Target, a Streptomyces anti-anti-sigma factor: MDGVTVAQYEGRGVRVVVARGSYDMHSITSLADALDTATREHRKVVLDASGITFADSTLLNLLILTHQATDLRVAAPTQQLRRVLELTGVDAVLTVRATVEEAAAC

Starting binder, a nanobody: DVQLVESGGGLVQPGGSLRLSCAASGFTDDDDATGWFRQAPGKEREFIGTIFDGFGITWYAVSEKGRFTISRDNSKNTLYLQMNSLRPEDTAVYYCARVALYEGGDFEIYWGQGTLVTVSS

Here is the predicted structure of the unmutated complex.
Amino acid sequence: MDGVTVAQYEGRGVRVVVARGSYDMHSITSLADALDTATREHRKVVLDASGITFADSTLLNLLILTHQATDLRVAAPTQQLRRVLELTGVDAVLTVRATVEEAAAC
Amino acid sequence: DVQLVESGGGLVQPGGSLRLSCAASGFTDDDDATGWFRQAPGKEREFIGTIFDGFGITWYAVSEKGRFTISRDNSKNTLYLQMNSLRPEDTAVYYCARVALYEGGDFEIYWGQGTLVTVSS
């Protein structure tokens, strides 16, 4: 069991991608595919990060690349993920909000 | 031992340019993120831009778009910050920082000593 799941839905005019699990170079493919599809179909995409338990440079790079292709927002990161986003400066590039609703509305 | 050393700071007139360098030594992991921050007197530390060592992708704070460029020389393990069209509000101590990301979600951050940039007066 790889410990990752990716789901998608649409609401409030945006695509929401829900990611759960630990993401690294070995587990990233399903999320990368979902985000790639979302960028081709939508101008605004929200990543629900509430279930992301681990992230390394692979995930952070994917987030930056996705944002370059569309308006990516990150919602509900765990405290640890939020610290990583802050220390790497990713939160200065991406919109990060506490809830999916807030990320979608701005 | 792990070390980051900034250089290239100094006094410059408004509209001028400077190139800062950050020499990294003692690092063995190429998955790290290395970037530039600054802190003006009495203000919070401000993000400028970052590059991932392994991927070579850069990103910048929106406010610095188009004036600042990050580049690197992997053979020398040196990161550069090219700053153009400098303004008095760019006056700050500029820091190089490296974030090492580990399995399990742990991380470490390493800071250089800083190099002072003063834009005119």

The site is largely helical and spans two target stretches, F54 to L65 and Q80 to V93. Numbering is sequential along each chain, not by an antibody scheme. All structures and outcomes here are computed rather than measured, so real binding may differ.

## Trial 1: Y102L

Binder Y102, in CDR3, only grazes target F54. What does Y102L do?

Prediction: The variant is expected to be a weaker binder than the start, which remains the running best. It cannot be reliably placed on the target, and so slight a contact does not explain why.

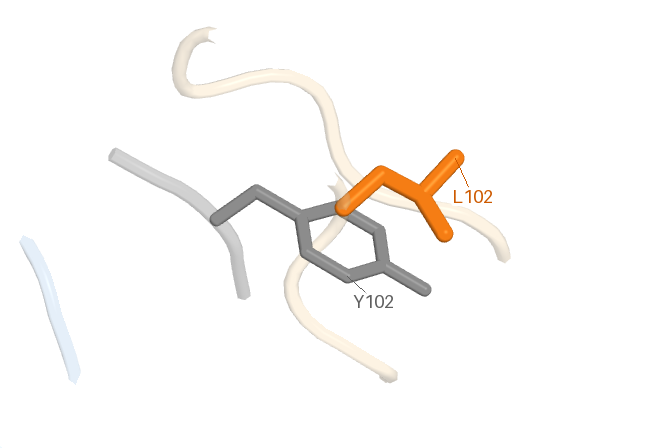
Y102L overlaid on the earlier pose, old side chain gray and new orange, with no target residue (otherwise blue) near enough to draw. Only one of the repeated predictions is pictured each time, with dashes for its possible hydrogen bonds; the discussion ignores those that don't recur across predictions.

## Trial 2: L101H

In CDR3, L101 rests against target D56 and V84. How does L101H fare?

Prediction: A weaker binder is expected, so leucine stays. The pose becomes uncertain, perhaps because polar histidine is a poor partner for target V84.

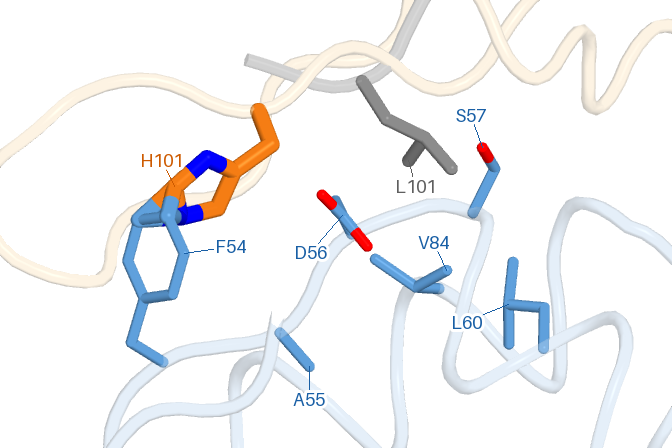
L101H beside target D56, S57, L60 and V84.

## Trial 3: I57Y and V99H

Binder I57 (CDR2) touches target L65, while V99 (CDR3) meets target L87 and T88. What follows from I57Y with V99H?

Prediction: The pair is expected to make a weaker binder and is dropped. No dependable pose emerges. Larger, more polar rings may disrupt these nonpolar contacts, though neither edit can be blamed alone.

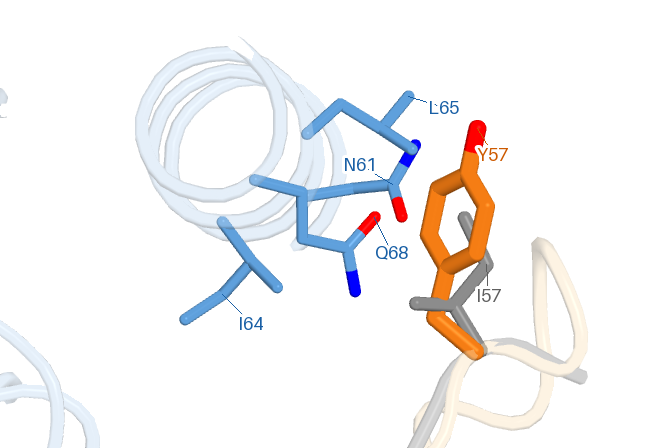
I57Y overlaid on the earlier pose, near target N61, I64, L65 and Q68.

## Trial 4: F55L and W59T

In CDR2, F55 contacts target S57 and N61, while W59 lies against target I64, T88, G89, V90 and V93 and hydrogen-bonds to the G89 backbone. What happens with F55L and W59T?

Prediction: This is expected to be a weaker binder, and neither edit is kept. Its placement is unresolved. Losing tryptophan's broad surface is a plausible cause, but F55L may contribute.

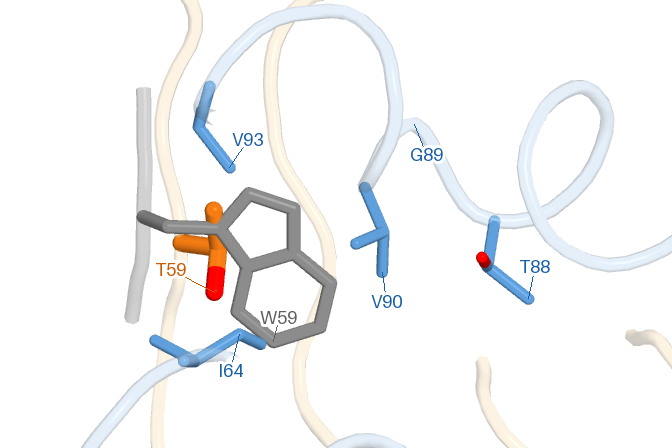
W59T with target I64, T88, G89, V90 and V93.

## Trial 5: G105Q

The backbone of G105, in CDR3, hydrogen-bonds to target Q80. Does G105Q matter?

Prediction: Binding is expected to be about the same, so the start remains the running best. The bond persists, as it needs no side chain, and binder W59 gains one to the target T88 backbone.

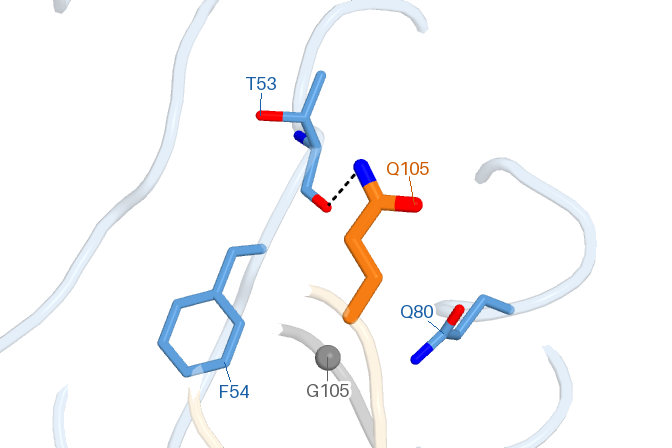
G105Q near target T53, F54 and Q80.

## Trial 6: F55N

The ring of binder F55 leans on target S57 and N61. What does F55N bring?

Prediction: The design is expected to be a far stronger binder and becomes the running best. N55 only brushes target N61, and binder W59 gains a hydrogen bond to the target T88 backbone. That bond brought no benefit in trial 5, so a likelier reason is that a small amide suits this polar spot better than a phenyl ring.

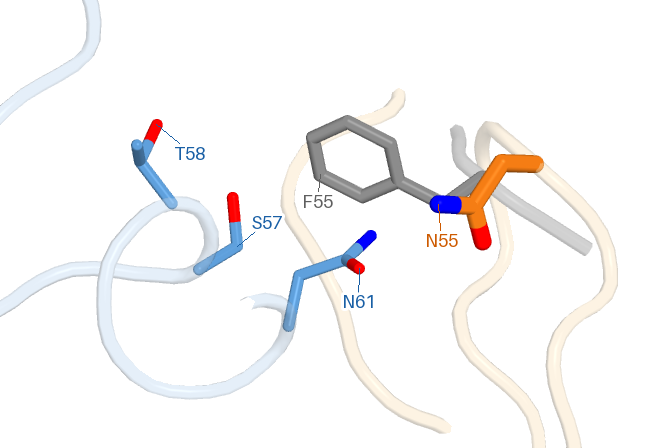
F55N beside target S57, T58 and N61.

## Trial 7: D31S

In CDR1, D31 makes marginal contact with target S57. What is the effect of D31S?

Prediction: Serine is expected to give a weaker binder, so D31 stays. The faint contact is unchanged, leaving the result unexplained.

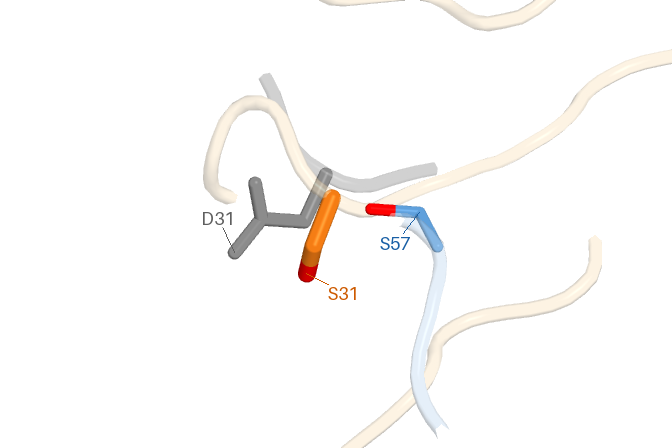
D31S next to target S57.

## Trial 8: F52I and I109D

Binder F52 (CDR2) touches target S57, L60 and N61, and I109 (CDR3) touches target L87. How do F52I and I109D fare together?

Prediction: A stronger binder is expected, and both edits carry forward. I52 retains only target S57, while D109 still meets target L87. Binder F47 gains target T88, binder I57 gains target N61, and binder L101 loses a contact with target S57. Less bulk may let CDR2 settle, or the acid may suit nearby target R83, but the effects cannot be separated.

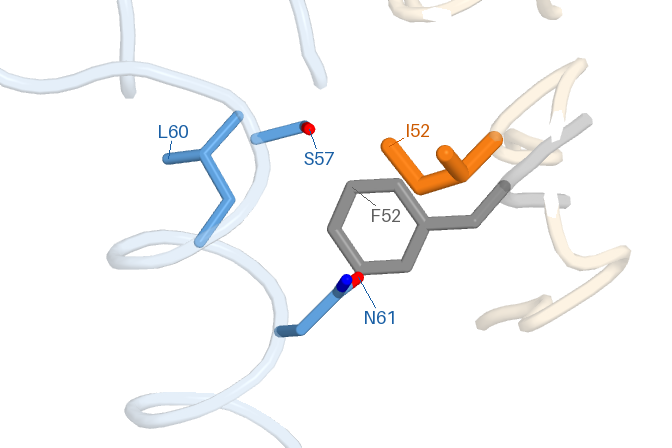
F52I with target S57, L60 and N61.

## Trial 9: L101F

Binder L101 contacts target D56 and V84. What comes of L101F?

Prediction: It is expected to be a stronger binder and takes over as the running best. F101 keeps both contacts and adds target S57 and L60. The ring probably fills more space without histidine's polarity.

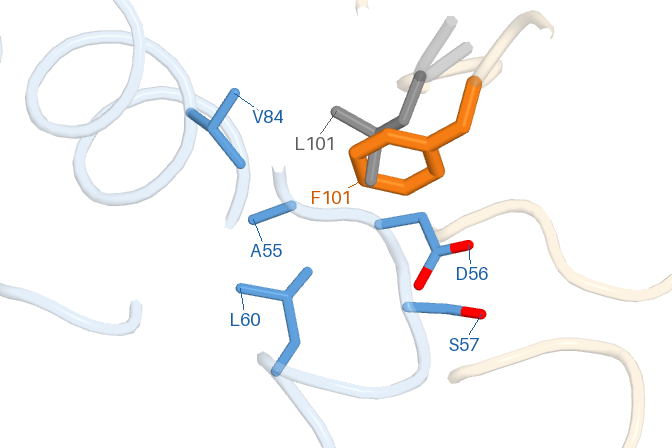
L101F among target A55, D56, S57, L60 and V84.

## Trial 10: D106G

In CDR3, D106 skims target F54 and Q80. What does D106G change?

Prediction: Expected binding is similar, and the edit is left behind. G106 grazes only target F54, and binder G105 loses its bond to target Q80, which suggests that bond contributes little.

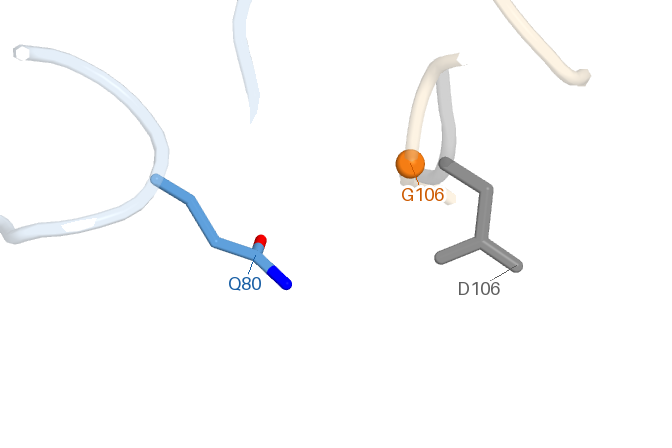
D106G near target Q80.

## Trial 11: D31S

Binder D31 now lies near the like-charged target D56, and its backbone hydrogen-bonds to target S57. What does D31S do in this setting?

Prediction: An equally strong binder is expected, roughly, so D31 remains. Serine keeps the bond and removes the charge, while binder I52 gains target N61 and binder I57 loses target L65. Relieved repulsion may offset whatever the edit cost in trial 7.

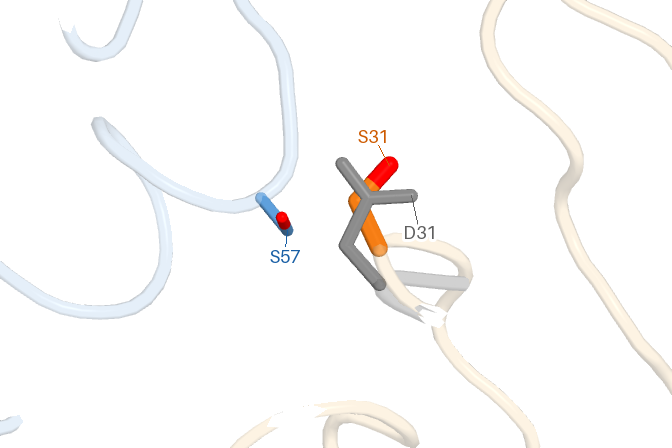
D31S alongside target S57.

## Trial 12: V99Y

Binder V99 sits against target L87 and T88. How does V99Y compare?

Prediction: The result is expected to be a weaker binder, and valine stays. Yet Y99 keeps both contacts and hydrogen-bonds to the target L87 backbone, binder I52 reaches target N61, and binder D109 forms a salt bridge with target R83. These gains do not explain the loss; the bulky ring may crowd the interface.

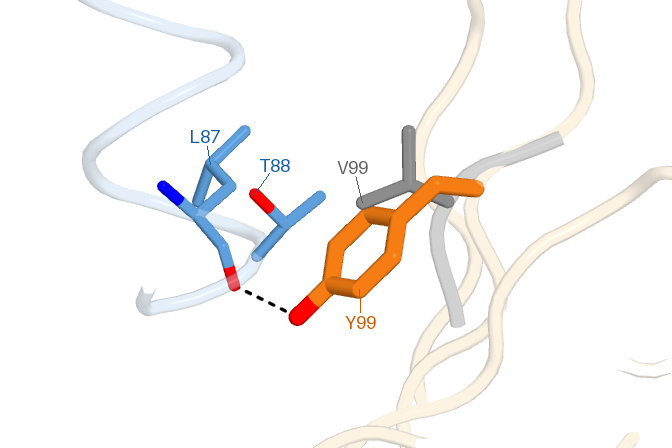
V99Y against target L87 and T88.

## Trial 13: G54F

Binder G54, in CDR2, has no consistent target contact. What follows from G54F?

Prediction: Expected to be a stronger binder, this becomes the running best. The new ring covers target S57 and N61. Binder I52 trades target S57 for L60 and N61, and binder D31 now bonds to target S57 by its side chain instead of its backbone. Filling unused space probably helps, even beside polar residues.

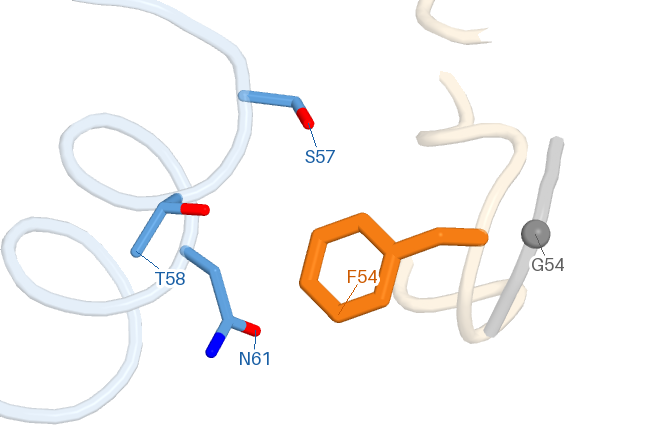
G54F beside target S57, T58 and N61.

## Trial 14: I52L

Binder I52 now meets target L60 and N61. Does I52L, a change of branching, matter?

Prediction: No clear change in binding is expected, and isoleucine stays. L52 touches only target N61, so its L60 contact appears dispensable.

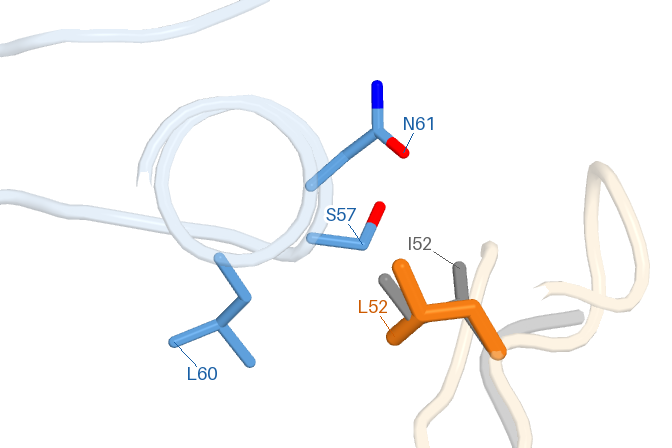
I52L with target S57, L60 and N61.

## Trial 15: I57L

Binder I57 rests on target I64 and L65. What about I57L?

Prediction: A comparable binder is expected, leaving the running best unchanged. L57 holds both contacts and adds target N61. Either aliphatic side chain seems to suit this hydrophobic patch.

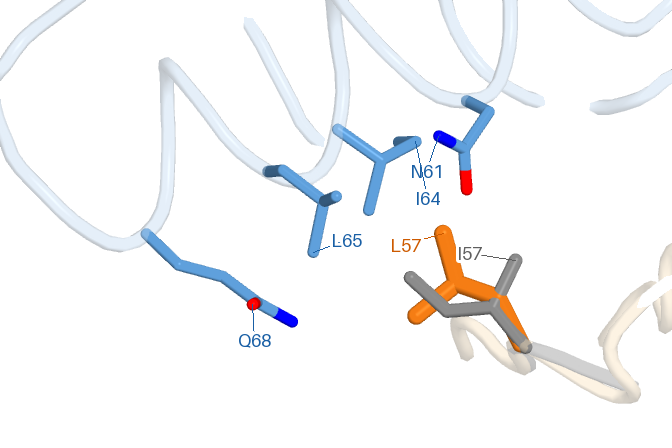
I57L near target N61, I64, L65 and Q68.

## Trial 16: G105E

Binder G105 still bonds to target Q80 through its backbone. What does G105E do?

Prediction: Binding is expected to hold about level, and glycine is retained. E105 instead hydrogen-bonds to target S22 and touches target F54, possibly an even trade.

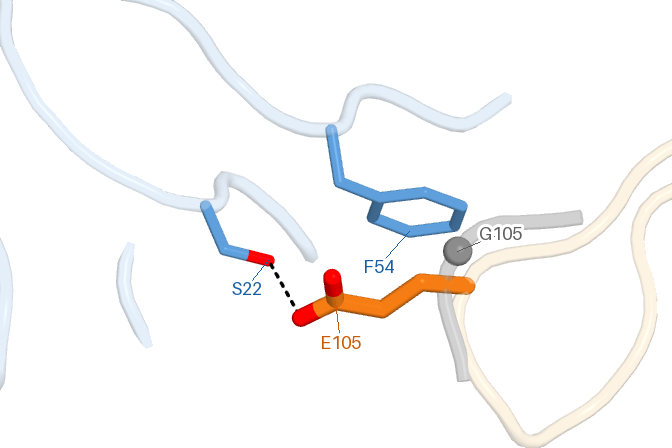
G105E with target S22 and F54.

## Trial 17: F101Y

Binder F101 spans target D56, S57, L60 and V84. What happens when F101Y adds a hydroxyl?

Prediction: The variant is expected to be a weaker binder, so phenylalanine stays. Y101 loses target S57 and L60, and binder D31 reverts to a backbone bond with target S57. As with histidine, polarity seems unwelcome here.

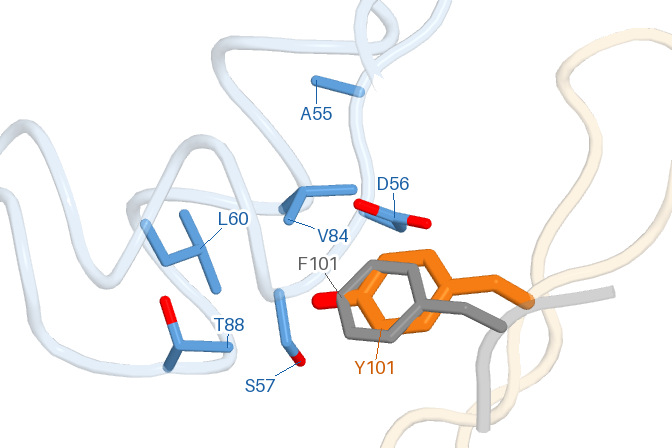
F101Y among target D56, S57, L60, V84 and T88.

## What the predictions favor

The overall best carries F52I, G54F, F55N, L101F and I109D. It has a confidently modelled interface and is expected to be a far stronger binder than the start.

Final sequence: DVQLVESGGGLVQPGGSLRLSCAASGFTDDDDATGWFRQAPGKEREFIGTIIDFNGITWYAVSEKGRFTISRDNSKNTLYLQMNSLRPEDTAVYYCARVAFYEGGDFEDYWGQGTLVTVSS

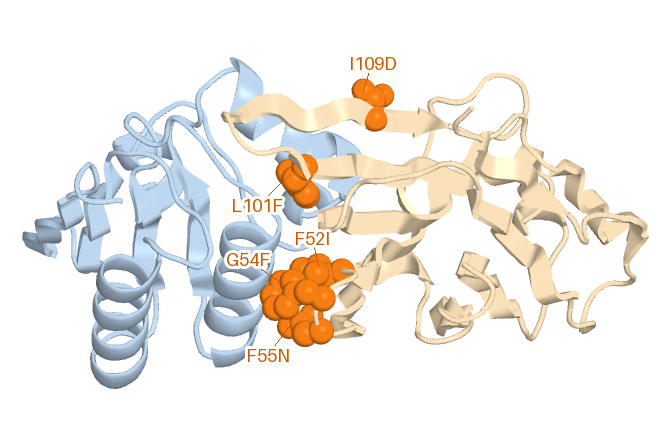
The final complex, target pale blue and binder pale orange, with changed side chains as orange spheres.

The predictions favor hydrophobic cover for the target's helices. Binder W59 and an aliphatic residue at 57 cover the area around target I64. Binder F37, F47, V99, F107 and W111 gather around target L87 and T88, and a nonpolar ring at binder 101 bridges target L60 and V84.

Near target S57 and N61, placement appears to matter: a ring is favored at binder 54 but a small amide at 55, which in the final model hydrogen-bonds to target N61. An aliphatic residue at binder 52 and aspartate at 109, now salt-bridged to target R83, are supported only as a pair. Binder positions 105 and 106 tolerate the edits tried.

The predictions disfavor polar rings at binder 99 and 101, leucine in place of binder Y102 and, less certainly, shrinking binder W59.